Q: The site on the bacterial UPF0102 protein HUE56_10815 is largely nonpolar, with alanines and glycines among leucines, a histidine and a couple of arginines. How can a nanobody grip a surface with so many small side chains and so few charges?

The target sequence is: MTDLDARRLRAESLGRRAEALCRLSLRLRGYRILASRLRTPMGEIDIVAKRGKTIAIVEVKARGDWDTANEALNARQRGRLARAAHAFLGANPRYAGYVLRFDVMLVTPWAWPRHLVDAWRL

The starting nanobody is: QLQLVESGGGLVQAGGSLRLSCTASGSTYGMGWFRQGPGKEREFVAYIYWKNGETYYADSVKGRFTISRDNAKNTLYLQMNSLKSEDTAVYYCAALTSGYNAKVVWGKGTRVTVSS

Computed backbone of the complex, before any changes:
């Protein structure tokens, strides 16, 4: 196994662990997880969660990626998530009238995820 | 409250064309078309991001359908060409609102029937 392969395997395992911690954090805060790694015709959503009449569209990001992202990259990703959220709600008309909220969960190795509620708006 | 009014549905022969319209009563982040065929779940058809006009299509309609907009009239269009019986459905206009408490607003739908 090459050093690059070992780094990739570690990164993938940490990514899965980080996402699992994000889901646990959300459940502890009273959210119901509706979907994980949801594929839609207009994009993928990391986590879709519900609490009350709010649908949270949650993006899981490494702290480093968040700190170094530029505005053009942020705008493109936000557009993708908005379209993907629209597709989700189109396929789930029972959530008509629910409020969409766009959250970010920041992950680092060996730390509890930080939940940035309402991180951006349309 | 944002309101959406669809029009343009009807009966058309296979291979024919039809143009749907949807007028919004106010500003939106983006608008799109969804459809629900007999016995099927509602599915995505096409979407347009209102700010820059970027468009997206379901694979099943690419090359046959064109989504477009008229900003002055706050109106979304769907040009449907080379219609197939599989395109028979109620077509719904949907808009994603912007700002605090974003949500999806739906029109009442317009029926499209494609006869063979």
């Amino acid at each position: 196994m090459t050093d690059l392969d070992a780094r990739r395997l570690r990164a993938e395992s940490l990514g899965r662990r980080a996402e699992a911690l994000c889901r646990l954090s959300l459940r502890l805060r009273g959210y119901r997880i509706l979907a994980s790694r949801l594929r839609t015709p207009m994009g993928e959503i990391d986590i879709v969660a519900k609490r009350g009449k709010t649908i949270a569209i949650v993006e899981v990001k490494a702290r480093g990626d968040w700190d170094t992202a530029n505005e053009a990259l942020n705008a493109r990703q936000r557009g993708r998530l908005a379209r993907a959220a629209h597709a989700f709600l189109g396929a789930n008309p029972r959530y008509a009238g629910y409020v969409l909220r766009f959250d970010v969960m920041l992950v680092t190795p060996w730390a509890w995820p930080r939940h940035l509620v309402d991180a951006w708006r349309l | 409250q944002l309101q959406l009014v669809e029009s343009g549905g009807g009966l058309v022969q296979a291979g024919g064309s039809l143009r749907l319209s949807c007028t919004a009563s106010g500003s939106t982040y983006g608008m799109g078309w969804f459809r629900q065929g007999p016995g099927k779940e509602r599915e995505f058809v096409a979407y347009i991001y209102w700010k820059n006009g970027e468009t997206y299509y379901a694979d099943s309609v690419k090359g046959r359908f064109t989504i477009s907009r008229d900003n002055a009239k706050n109106t979304l269009y769907l040009q449907m060409n080379s219609l197939k019986s599989e395109d028979t459905a109620v077509y719904y206009c949907a808009a994603l609102t912007s700002g605090y408490n974003a949500k999806v607003v739906w029109g009442k739908g317009t029926r499209v029937t494609v006869s063979s």

A: Such surfaces generally call for a close fit that excludes water. All structures and outcomes here are computed rather than measured, with each effect coming from a comparison of predicted interfaces. Numbering runs sequentially along each chain, not by an antibody scheme. Each variant is judged against the parent sequence, meaning the best design so far. The starting nanobody has no reliably predicted position on the target.

Q: Then N101, in the binder's CDR3 loop, has no defined partner. What does N101G do?

A: It is expected to help, and the variant becomes the parent sequence. A defined complex appears, with G101 just grazing target V99. So light a contact explains little; glycine may instead allow a backbone shape that suits the loop.

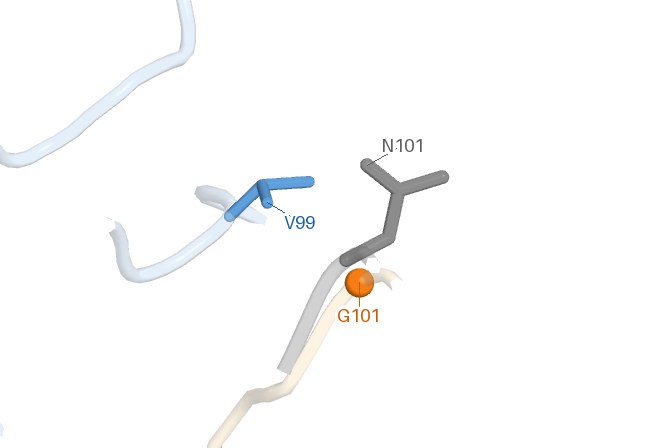
N101G beside target V99, with the old side chain in gray, the new in orange and target residues in blue. The close-ups each come from a single predicted structure, whose polar contacts are dashed; the text goes by what most predictions agree on, which may be fewer bonds.

Q: Binder G30 brushes target H86, while binder N52 has no consistent partner. How does G30L/N52D fare?

A: The pair is predicted to be harmful and is dropped. The nanobody can no longer be placed with confidence. Leucine might crowd the target helix, or the new negative charge might be unfavorable, but the two effects cannot be separated.

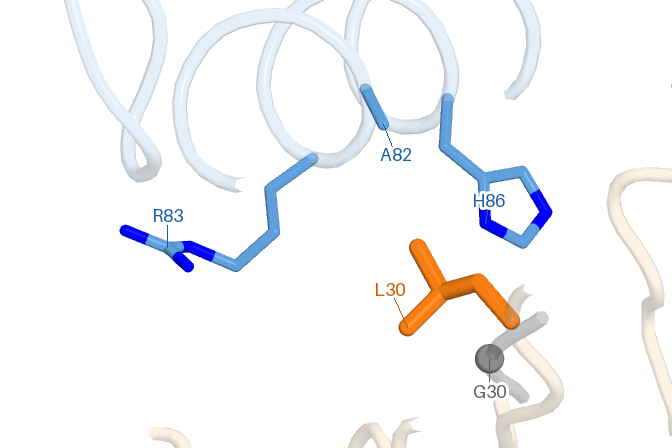
G30L with target A82, R83 and H86.

Q: Binder S98, in CDR3, rests against target L122. What about S98I?

A: It is predicted to be harmless, but brings no gain and is not kept. Although more hydrophobic, isoleucine finds no lasting contact, and a backbone hydrogen bond between binder G99 and target L122 disappears. The contacts do not explain why these losses cost so little.

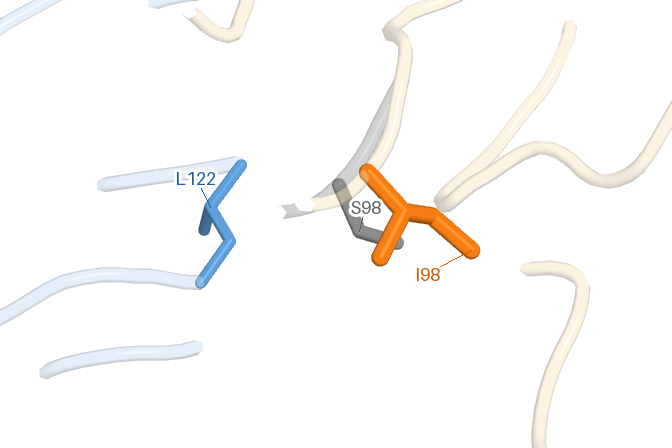
S98I with target L122.

Q: In the same loop, L96 lies against target A82, H86 and L122. What happens with L96N?

A: This is expected to hurt badly, so leucine stays. No dependable complex remains. Asparagine is close to leucine in size, which suggests that the trouble is polarity: an amide is costly to bury against mostly nonpolar neighbors.

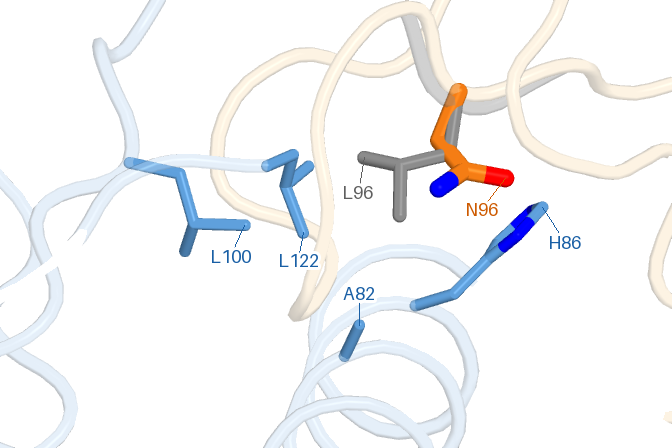
L96N laid onto the parent sequence's pose, with target A82, H86, L100 and L122.

Q: G30S/S98T changes the binder glycine grazing target H86 and the serine lying against target L122. What is the result?

A: Together they are predicted to be helpful, and both join N101G in the parent sequence. S30 still only brushes H86, T98 has no persistent partner, and binder K103 now settles against target G97. A small adjustment of the loops may be responsible, though neither substitution can take the credit alone.

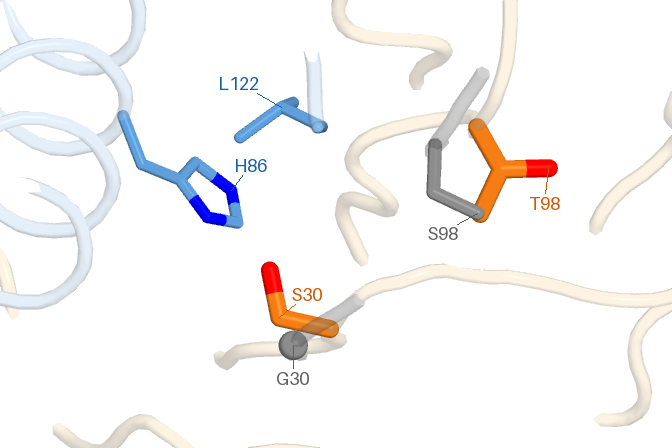
G30S/S98T with target H86 and L122.

Q: Binder Y47 meets target M42, R83 and H86, and binder A95 lightly touches that histidine too. What does Y47F/A95G do?

A: The variant is predicted to be very harmful and is set aside. Its placement on the target becomes uncertain. Losing the tyrosine hydroxyl could matter beside those polar side chains, or glycine could loosen the base of CDR3; the pair leaves this open.

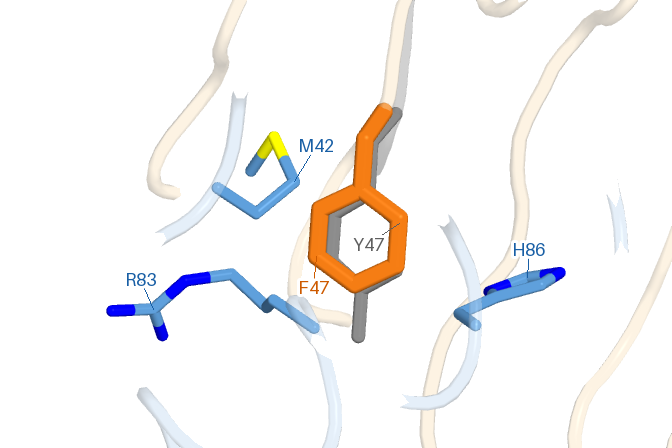
Y47F with target M42, R83 and H86.

Q: Binder G101 makes only glancing contact with target V99. What if it becomes aromatic, as in G101F?

A: That is expected to hurt a great deal, and glycine is retained. The prediction no longer settles on a complex. A ring could in principle suit valine, but the loop may depend more on glycine's backbone freedom.

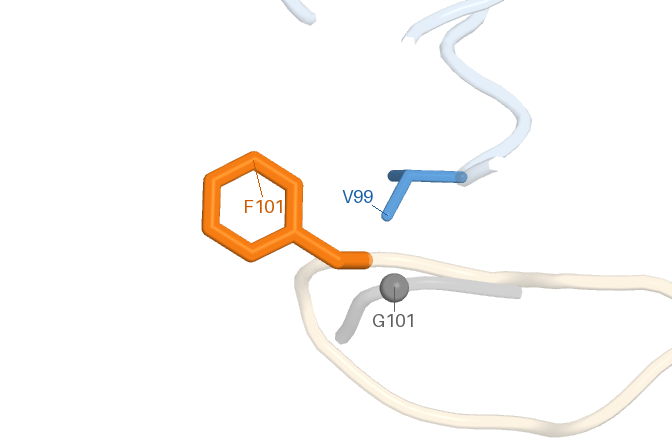
G101F with target V99.

Q: And G99Y, where the binder's glycine just reaches target L122?

A: It is predicted to be severely harmful, leaving the parent sequence as it is. There is no trustworthy arrangement from which to read new contacts. Tyrosine may be too bulky here, or may restrict a bend in CDR3.

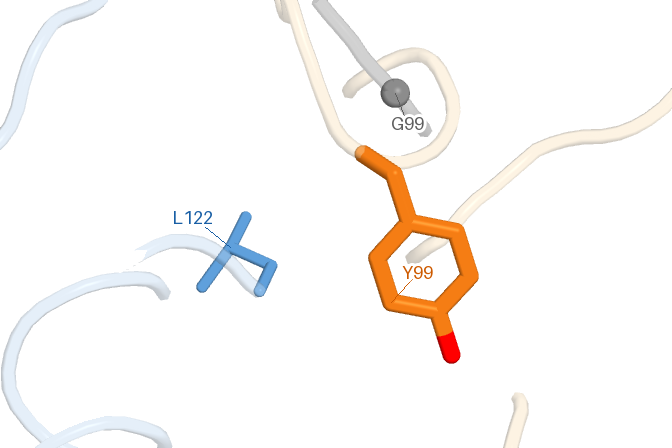
G99Y with target L122.

Q: Binder Y100 leans on target R121, and its neighbor G101 skims target V99. How does Y100R/G101Y compare?

A: The combination is expected to hurt and is not carried forward. A complex is still modelled, with Y101 against V99, so a ring at that position can be accommodated. R100 stays against R121, bringing two positive charges together. Repulsion is a plausible cost, as is losing the glycine, but neither is isolated here.

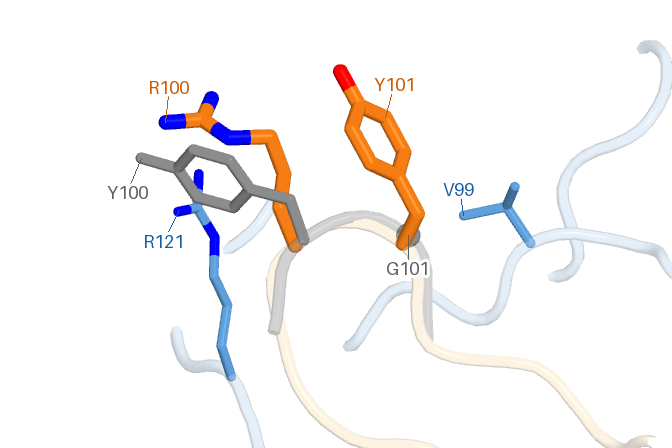
Y100R/G101Y with target V99 and R121.

Q: In the binder's CDR1, Y29 covers target A82 and L122. What follows from Y29K?

A: Lysine is predicted to be highly harmful, so tyrosine remains. The nanobody loses its defined position. Those two nonpolar target residues probably suit a broad ring much better than a flexible chain ending in a charge.

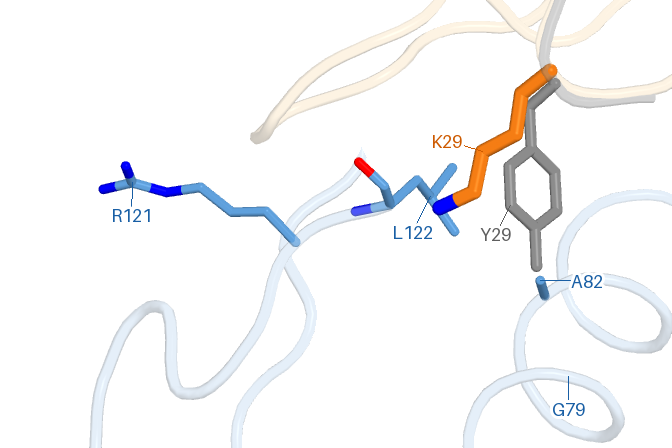
Y29K laid onto the parent sequence's pose, with target G79, A82, R121 and L122.

Q: What about G101M/K103Y, given binder G101's faint contact with target V99 and binder K103's fuller one with target G97?

A: This variant is expected to hurt greatly and is discarded. No credible docking emerges. The result fits a preference for glycine at 101, although the tyrosine at 103 could also be responsible.

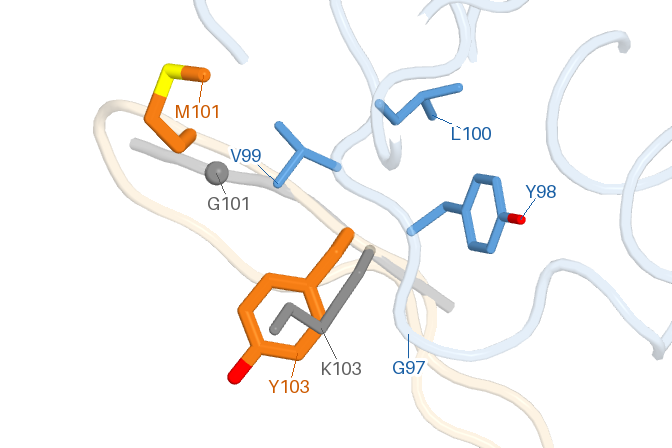
G101M/K103Y with target G97, Y98, V99 and L100.

Q: Binder V104 sits against L89 on the target helix. What does V104A do?

A: It is predicted to be harmful, and valine stays. Alanine still meets L89. Elsewhere, binder L96 gains contact with target H86, while binder K103 loses target G97. The smaller side chain probably buries less nonpolar surface, even with the same partner.

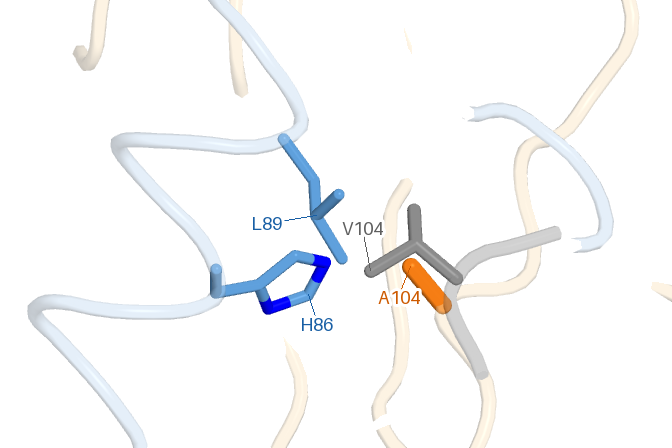
V104A with target H86 and L89.

Q: Binder Y49, in the CDR2 region, has no regular contact with the target. How does Y49Q turn out?

A: It is expected to help a great deal, and it enters the parent sequence. Glutamine has no regular contact either, but binder F34 gains target A91, binder L96 gains target H86, and binder W106 gains target P93. Binder K103 leaves target G97. The effect appears indirect: removing the ring may let the surrounding face of the nanobody seat more closely.

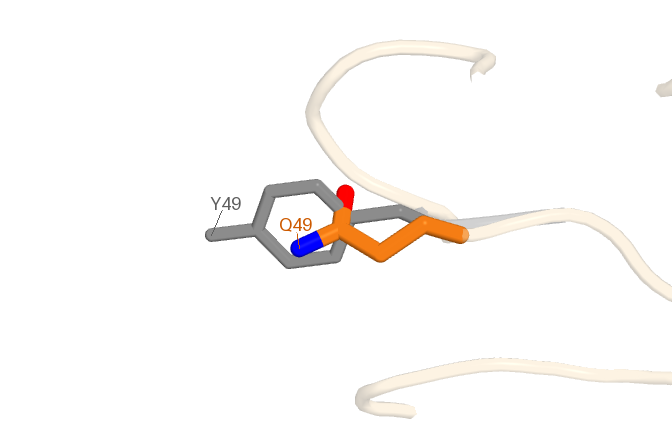
Y49Q, with no target residue close enough to be drawn.

Q: Binder Y56 lies against target M42 and R83, and hydrogen-bonds to that arginine. What is the effect of Y56D?

A: Aspartate is predicted to be very harmful and is not adopted. D56 keeps M42 but loses both interactions with R83, which forms a salt bridge with binder E54 instead. Binder F34, V104 and W106 also lose target A91, H86 and P93, respectively. The tyrosine probably helps position the whole interface, and a new charge pair does not appear to compensate.

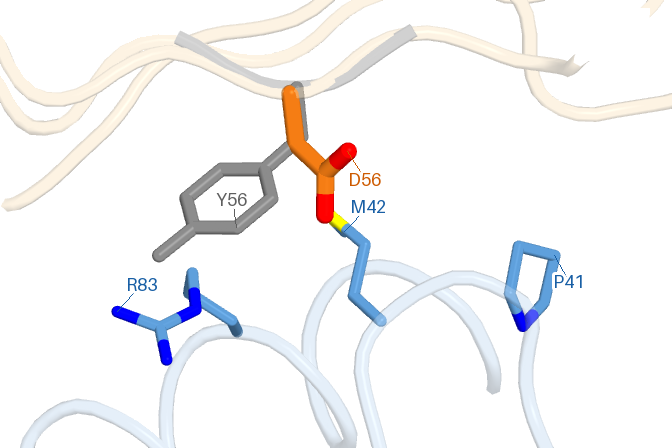
Y56D with target P41, M42 and R83.

Q: Binder W50 has no stable partner on the target. What does W50V change?

A: The substitution is predicted to be harmless, with no advantage, so the parent sequence keeps tryptophan. Valine likewise makes no sustained contact, suggesting that this side chain contributes little to the interface.

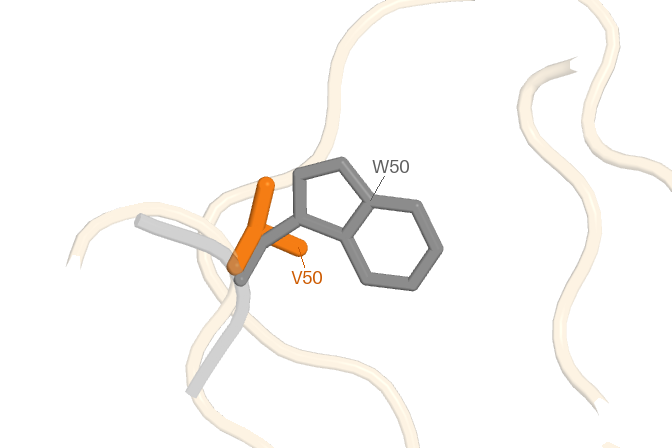
W50V, with no target residue near enough to show.

Q: And Y100I, replacing the binder ring that rests on target R121?

A: It is expected to make little difference and is not retained. Isoleucine only grazes R121, so close aromatic contact there seems dispensable. Unlike arginine, it also adds no positive charge beside the target's own.

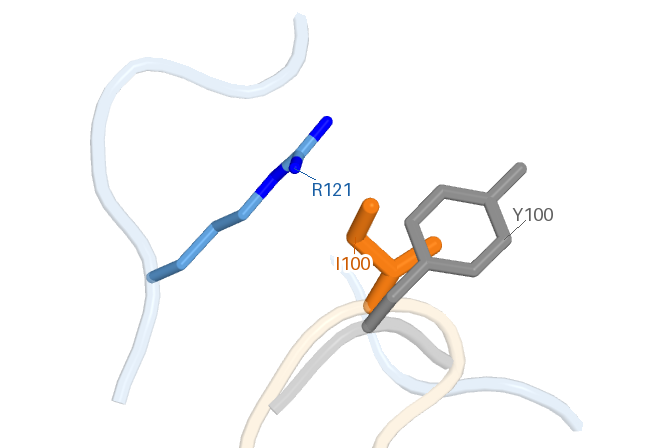
Y100I with target R121.

Q: Which design comes out best overall?

A: The one carrying G30S/Y49Q/S98T/N101G. It is predicted to be far better than the start, with a confidently modelled interface.

Its sequence is: QLQLVESGGGLVQAGGSLRLSCTASGSTYSMGWFRQGPGKEREFVAYIQWKNGETYYADSVKGRFTISRDNAKNTLYLQMNSLKSEDTAVYYCAALTTGYGAKVVWGKGTRVTVSS

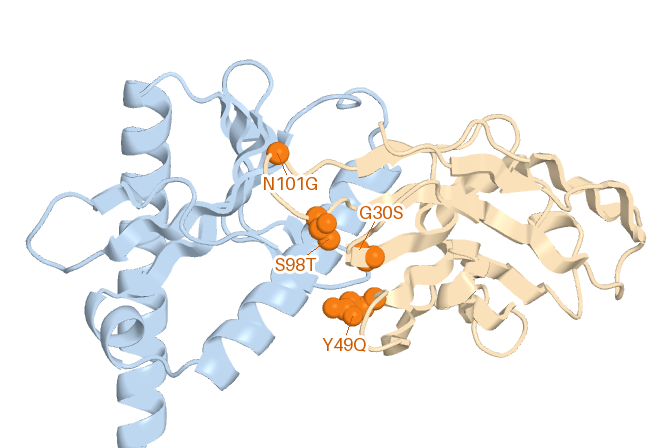
The whole final complex, with the target in pale blue, the binder in pale orange and the side chains that differ from the start as orange spheres.

Q: What does this target want from a binder?

A: The predictions favor aromatic and nonpolar side chains spread over the target helix and nearby loops. Binder Y29 and L96 share target A82 and L122, binder Y47 and Y56 share target M42 and R83, and binder V104 covers target H86 and L89. Single substitutions support keeping tyrosine at 29 and 56, leucine at 96 and valine at 104.

The framework extends this surface in the model, although no variant tests these positions. Binder F34 lies on target H86, A87, G90 and A91, binder F44 on target P41 and M42, and binder R42 on target P93. Binder W106 spans target L89, G90, P93 and A96. Hydrogen bonds link binder S30 to target H86, binder Y56 to target R83, binder W106 to the backbone of target G90, and the backbones of binder A102 and target L100.

The predictions also favor glycine at binder positions 99 and 101 and glutamine at 49, despite little or no direct contact, and they tolerate valine at 50 and isoleucine at 98 or 100. They disfavor putting charges or amides in place of the main hydrophobic contacts, shrinking V104, enlarging the CDR3 glycines and, less certainly, placing a positive charge beside target R121.